The target is a bacterial ChsH2 C-terminal OB-fold domain-containing protein: MNKSLIPLLPIWKCGCGYGTVVERPYCPKCHDLLQPFSTSPLGVVLSWTIIHVTPSGETEPYGLAMVGLDIGINAMAKFEHGKIPEIGNKVAIEIHEDGLRWIKYLPDTPLSDK

The starting design is a 77-residue minibinder: MDIEQAIATIAIAAAQAYPELLKEIKDVDDLTEEEIREILKEGQKNAPEQVKDIGNFEGIDFELVKDFFRQFIEMMQ

Here is the predicted structure of the unmutated complex.
């Protein structure tokens, strides 16, 4: 079944097996150069929290989730305050125009096939 | 919940509760294991109950914790 066309997620990997979604030049474990790769944006929600913004009150709350990508790398992504992803849910990560990773909820979840 | 999920949850709680602490970190790569433990202990005070049993963070992968902090700082910019 074809899911929504979701762009691949850029990551940085080392031949030693270390990988990250954070762009940086050197592997912290073996000190070789990290190489850019593109990977599936799919993963499982590991944890989440809600960020309540400054005392000024002008920014609405938002969520941060840690997602365990299918490739085995952890990626943090934002989500809307009212759309909390449940731990264990399959989600995708999409990079929005702000340059940040955001949770994208999958349209063909098992609940929709009931 | 595995220990990596719990550590990520605690680190988020630390950053949420004490953003000035993370702003003083000029380079995550320079954090010592002791400094990381102190940051995680601050986050543990605000963590959900299901993750408060981690204790003194023995056996954690500090490079994973550092990667989490790098991601959090990125998201807050």

The site spans target strands bearing nonpolar Leu64, Met66 and Met76, the stretch from Leu46 to Ile51, and positively charged Arg24, Lys29 and Arg101. The binder meets it mainly through helices 1 and 4. All structures and binding outcomes here are computed, and none is measured. Each candidate is made from, and compared with, the best design so far.

Problem: Is this binder improved by changing glutamine 71 and methionine 75 to leucine?

Solution: It appears not; predicted binding worsens. On helix 4, Leu75 keeps methionine's contacts, but Leu71 cannot make glutamine's hydrogen bonds to target Arg101 and the backbone of target Asn74 and Met76. That is the likelier cause, although binder Asp67 also loses its bond to target Thr20.

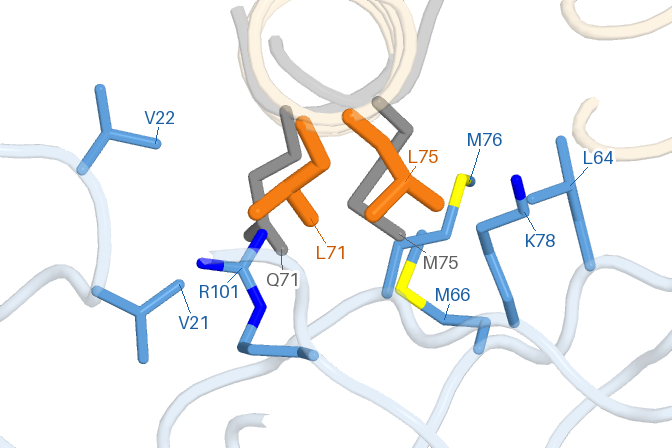
Glutamine 71 and methionine 75 to leucine near target Met76 and Arg101, with old side chains gray, new ones orange and target residues blue. Dashes in these pictures mark polar contacts in a single prediction; some don't hold up in repeat predictions, and the text doesn't count them.

Problem: What would you expect phenylalanine 68 and methionine 76, both changed to tryptophan, to do to binding?

Solution: Probably nothing, by prediction. Binder residue 76, previously grazing the target, now lies against target Val53 to Pro55 and bonds to the Val53 backbone. Residue 68 loses target Met76, so gain and loss may cancel.

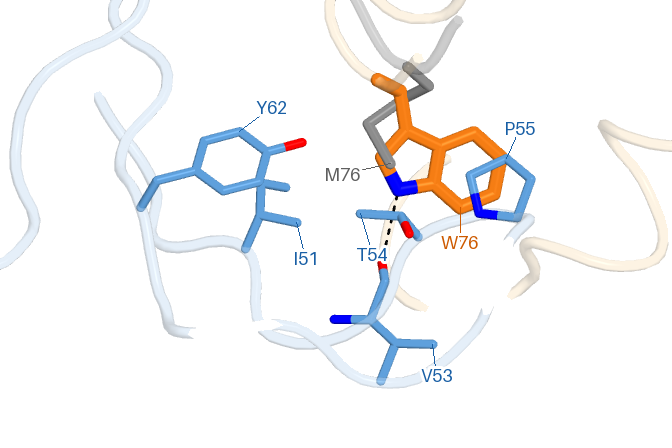
Methionine 76 to tryptophan, with target Val53, Thr54 and Pro55.

Problem: Can you predict the consequence of glutamine 5 to leucine and isoleucine 12 to histidine for target engagement?

Solution: Little change is predicted. On helix 1, His12 adds contacts with target Leu64 and Ala65, while hydrogen bonds from binder positions 5 and 9 to target Leu46 and Ser47 disappear.

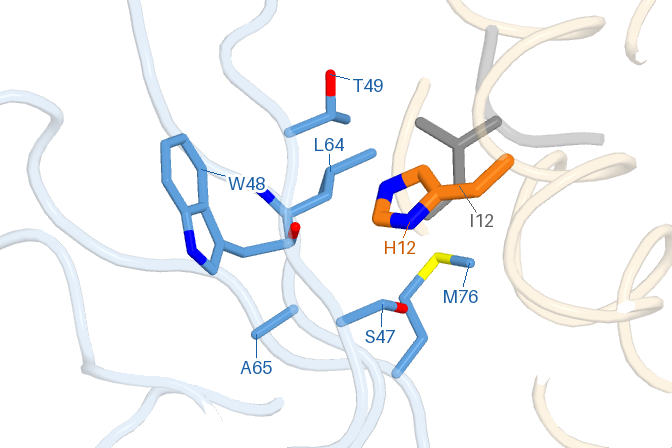
Isoleucine 12 to histidine, with target Thr49, Leu64 and Ala65.

Problem: Is the binder improved by glutamate 63 to tryptophan, aspartate 67 to tyrosine and glutamate 74 to isoleucine?

Solution: It appears not; predicted binding is far worse, with no reliable placement. The three acids originally meet target Lys29, Thr20 and Arg101, respectively. Bulky, uncharged replacements plausibly suit these polar partners poorly, but none can be singled out.

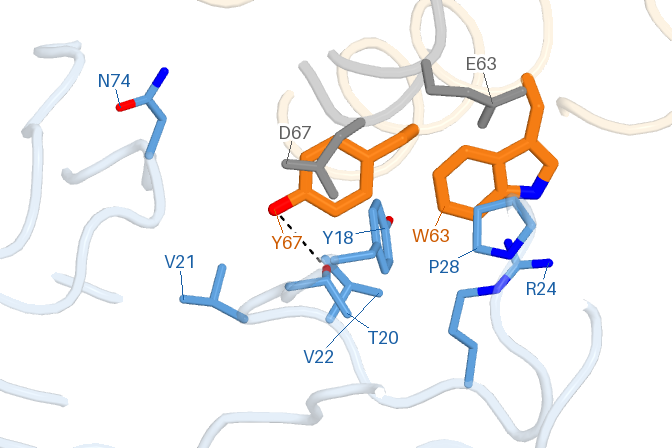
Aspartate 67 to tyrosine and glutamate 63 to tryptophan, with target Thr20 and Pro28.

Problem: What, if anything, should glutamate 4 to glutamine and aspartate 67 to threonine do to binding strength?

Solution: They are predicted to weaken it. Position 4 stays peripheral, whereas Thr67 loses the hydrogen bond to target Thr20, and binder Glu63 leaves target Pro28. This suggests that the aspartate helps seat helix 4.

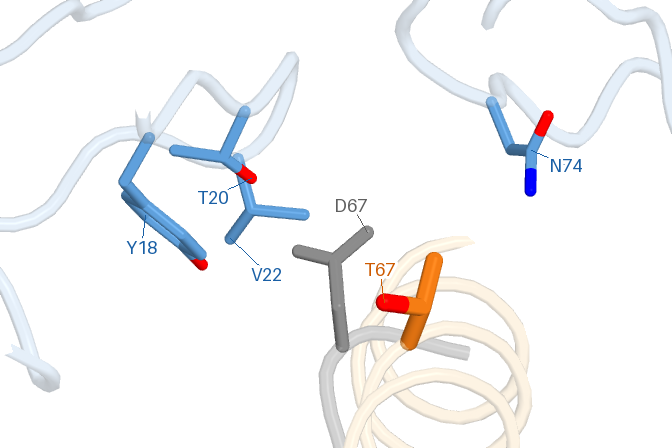
Aspartate 67 to threonine, with target Thr20 and Asn74.

Problem: What follows for engagement from phenylalanine 68 to methionine and arginine 70 to glutamate?

Solution: Computed engagement stays about the same. Glu70 turns a like-charge pairing with target Arg24 into a salt bridge, but Met68 loses target Met76, perhaps offsetting any benefit.

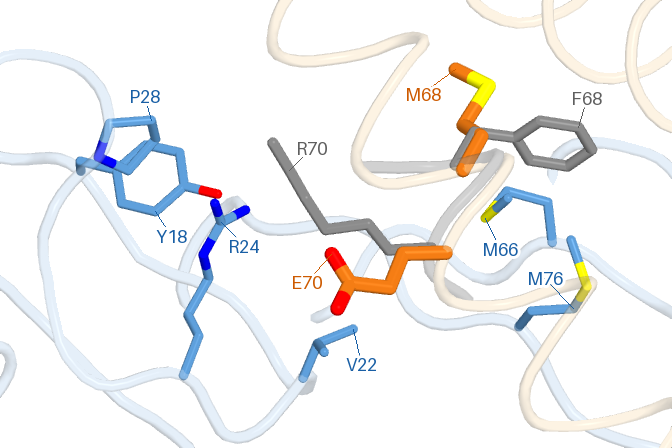
Arginine 70 to glutamate and phenylalanine 68 to methionine, with target Arg24, Met66 and Met76.

Problem: Do glutamate 4 to arginine and phenylalanine 72 to leucine improve the binder?

Solution: It appears not; predicted binding holds steady. Position 4 still only brushes the target. The smaller Leu72 loses target Leu64 but keeps target Met76, so an aromatic ring seems dispensable here.

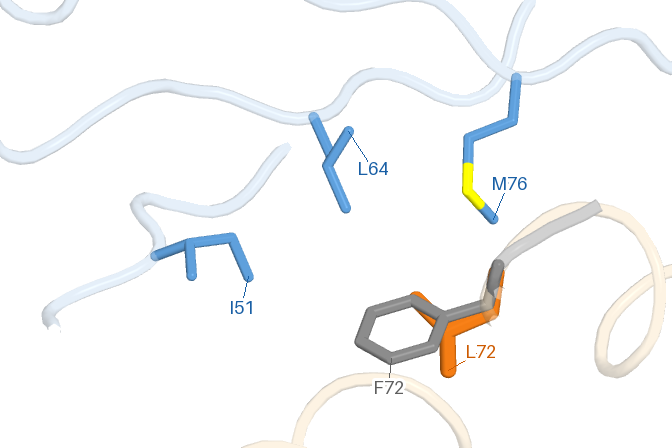
Phenylalanine 72 to leucine, with target Leu64 and Met76.

Problem: How would you expect phenylalanine 62 to leucine and phenylalanine 68 to tyrosine to affect binding?

Solution: Hardly at all, in the prediction. Neither residue at 62 makes lasting target contact. Tyr68 keeps target Met66 and trades target Met76 for packing and a hydrogen bond with target Asn74, apparently an even exchange.

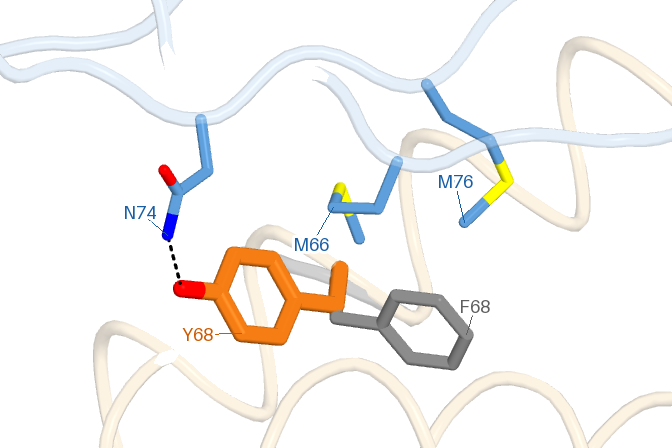
Phenylalanine 68 to tyrosine, with target Met66, Asn74 and Met76.

Problem: What consequence do you predict for aspartate 67 to tyrosine and glutamine 71 to tryptophan?

Solution: Much weaker engagement is predicted, and the binder's position is uncertain. Gln71 normally nestles among target Val21, Val22, Ala75 and Met76 while bonding to backbone. Tryptophan may be too large there, and the aspartate that bonds to target Thr20 is gone too.

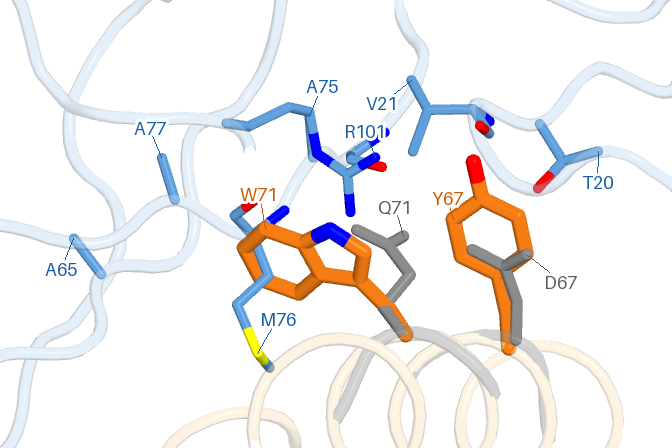
Glutamine 71 to tryptophan and aspartate 67 to tyrosine, laid onto the earlier pose, with target Thr20, Met76 and Arg101.

Problem: Is the binder improved by changing arginine 70 and methionine 76 to tryptophan?

Solution: It appears not; modelled binding is similar. Trp70 rests on target Val22 and removes the like charge beside target Arg24, while Trp76 again reaches target Val53 to Pro55. The contacts do not explain why no gain follows.

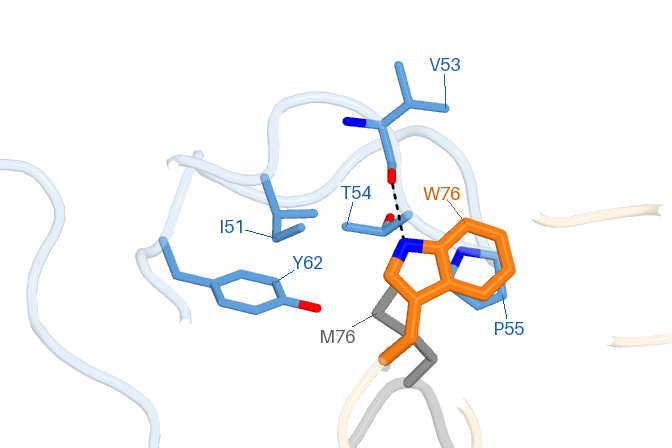
Methionine 76 to tryptophan, with target Val53, Pro55 and Tyr62.

Problem: What would you expect from aspartate 29 to glutamine, glutamine 71 to glutamate and phenylalanine 72 to histidine?

Solution: Weaker binding is predicted, without a trustworthy pose. The binder's loop gives up the charge that pairs with target Arg24, and histidine is more polar than the ring it replaces against target Leu64. Glutamate also lacks glutamine's hydrogen-bond donor. Any of these could contribute.

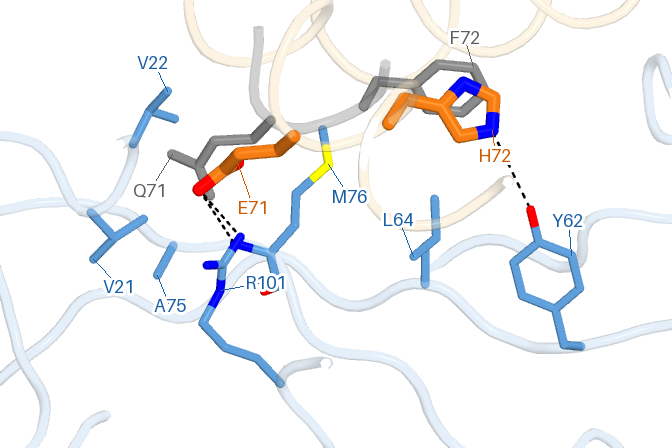
Glutamine 71 to glutamate and phenylalanine 72 to histidine, with target Leu64, Met76 and Arg101.

Problem: Can you predict how engagement responds to glutamine 5 to lysine, isoleucine 12 to leucine and methionine 75 to leucine?

Solution: Stronger engagement is predicted, making this candidate the best design so far. Where isoleucine touches target Thr49, Leu12 also reaches target Ser47, Trp48 and Met76. Leu75 retains methionine's partners, and Lys5 stays against target Leu46, though binder positions 5 and 16 each lose a hydrogen bond. Broader packing at 12 is a plausible explanation, but no replacement is tested alone.

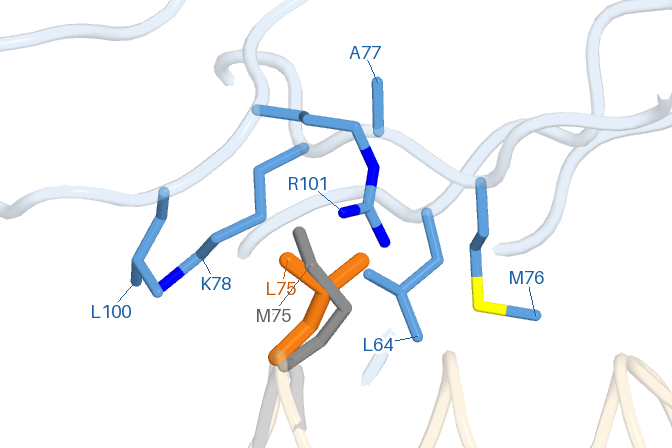
Methionine 75 to leucine, with target Leu64, Lys78 and Leu100.

Problem: Is this new binder improved by leucine 12 to arginine and glutamate 74 to serine?

Solution: It appears not; predicted binding worsens. Charged Arg12 loses target Ser47, Trp48 and Met76, and neighboring helix 1 contacts go too. Ser74 offers target Arg101 a hydrogen bond in place of a salt bridge. Both replacements may be costly.

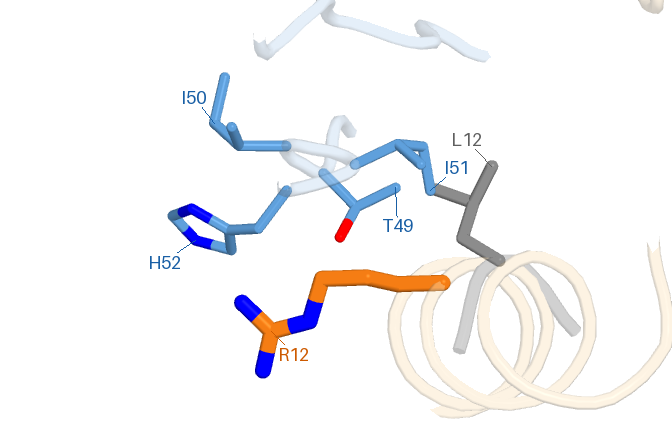
Leucine 12 to arginine, the old binder laid onto the new pose, with target Thr49 and Ile51.

Problem: What should threonine 9 to isoleucine and glutamine 16 to asparagine do to binding strength?

Solution: They are predicted to strengthen it, and both are carried forward. Ile9 exchanges a hydrogen bond to target Ser47 for packing against target Leu46 and Ser47. The shorter Asn16 bonds to target Thr49 and touches target Ile51. Binder Ala8 and Leu12 also gain contacts, suggesting that helix 1 sits more snugly.

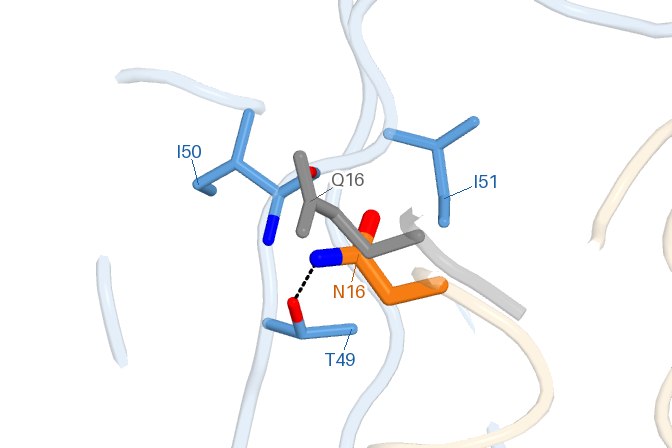
Glutamine 16 to asparagine, with target Thr49, Ile50 and Ile51.

Problem: What consequence do you predict for alanine 8 to isoleucine and methionine 76 to glutamine?

Solution: Computed engagement is stronger, and this becomes the best design so far. Ile8 presents a larger nonpolar group to target Met66, while Gln76 swaps packing for a hydrogen bond to target Tyr62. Binder Asn16, Pro19 and Phe68 gain contacts as Ile9 and Leu12 lose some, so the benefit may reflect an overall shift in fit.

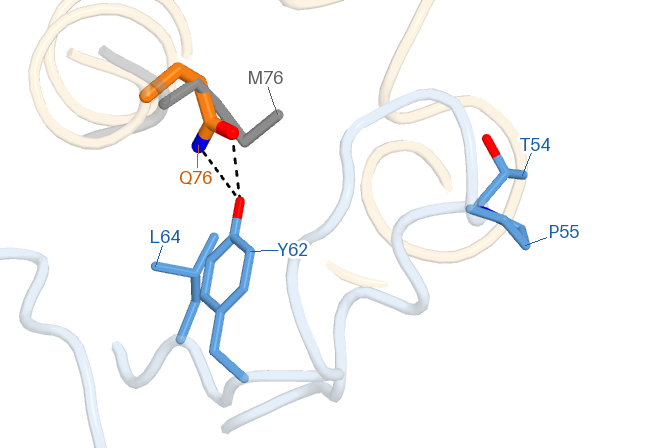
Methionine 76 to glutamine, with target Thr54, Pro55 and Tyr62.

Problem: Do aspartate 29 to asparagine, phenylalanine 68 to tryptophan and arginine 70 to isoleucine improve the binder?

Solution: It appears not; predicted binding weakens. Asn29 reduces the salt bridge with target Arg24 to a hydrogen bond, Trp68 loses target Met76, and Ile70 keeps target Val22. Earlier candidates tolerate replacements at 68 and 70, which tentatively implicates the lost negative charge.

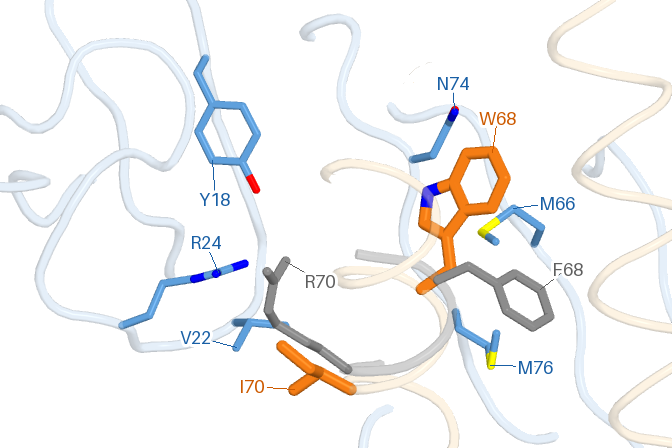
Arginine 70 to isoleucine and phenylalanine 68 to tryptophan, with target Val22, Arg24 and Met66.

Problem: What would you expect glutamate 63 to serine, glutamine 71 to glutamate and leucine 75 to phenylalanine to do to binding?

Solution: They are predicted to weaken it greatly, leaving no dependable pose. Glu71 may bury a charge against backbone, Phe75 may crowd target Leu64 and Leu100, and Ser63 may fall short of target Pro28 and Lys29.

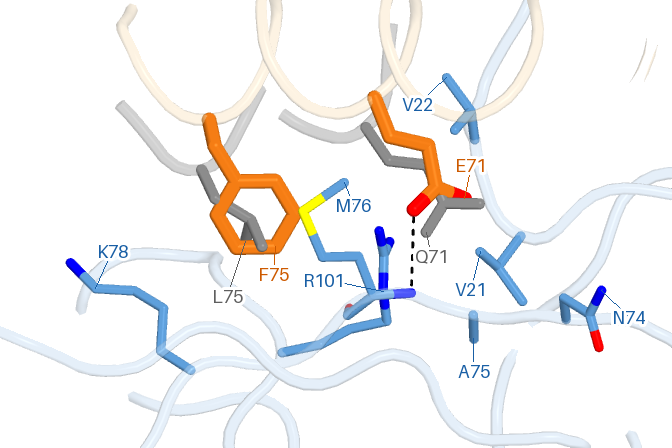
Leucine 75 to phenylalanine and glutamine 71 to glutamate, with target Met76, Lys78 and Arg101.

The best design overall carries Lys5, Ile8, Ile9, Leu12, Asn16, Leu75 and Gln76. Its interface is modelled with confidence, and it is predicted to bind far better than the start: MDIEKAIIIIALAAANAYPELLKEIKDVDDLTEEEIREILKEGQKNAPEQVKDIGNFEGIDFELVKDFFRQFIELQQ

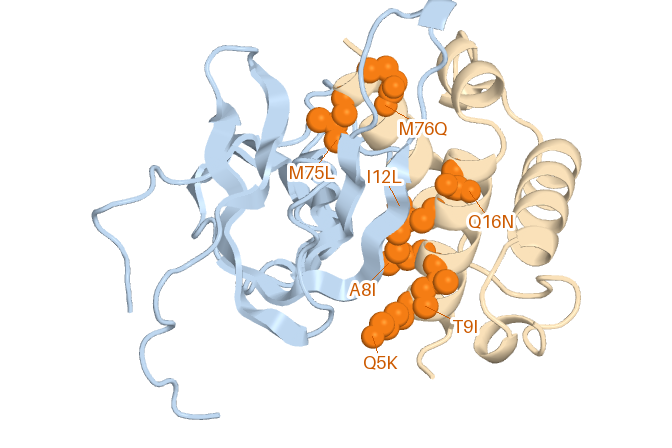
The final complex, with the target pale blue, the binder pale orange and side chains that differ from the start as orange spheres.

The predictions favor a binder whose helix 4 centers on Gln71, an amide that bonds to target backbone and Arg101. Every candidate replacing it fares worse, though always with other replacements present. Around it, nonpolar residues at 68, 72 and 75 cover target Leu64, Met66 and Met76. Acids appear worth keeping at binder 29, 63 and 74, facing positive charges, and at 67, facing target Thr20.

Every predicted gain includes replacements on helix 1. The favored combination has aliphatic residues at 8, 9 and 12 and a short amide at 16, together with glutamine at 76 on helix 4. Candidates with tryptophan at 68, 70 or 76 bring no gain. The predictions argue against arginine at 12, stripping away the interface acids, and putting a nonpolar, bulky or acidic residue at 71.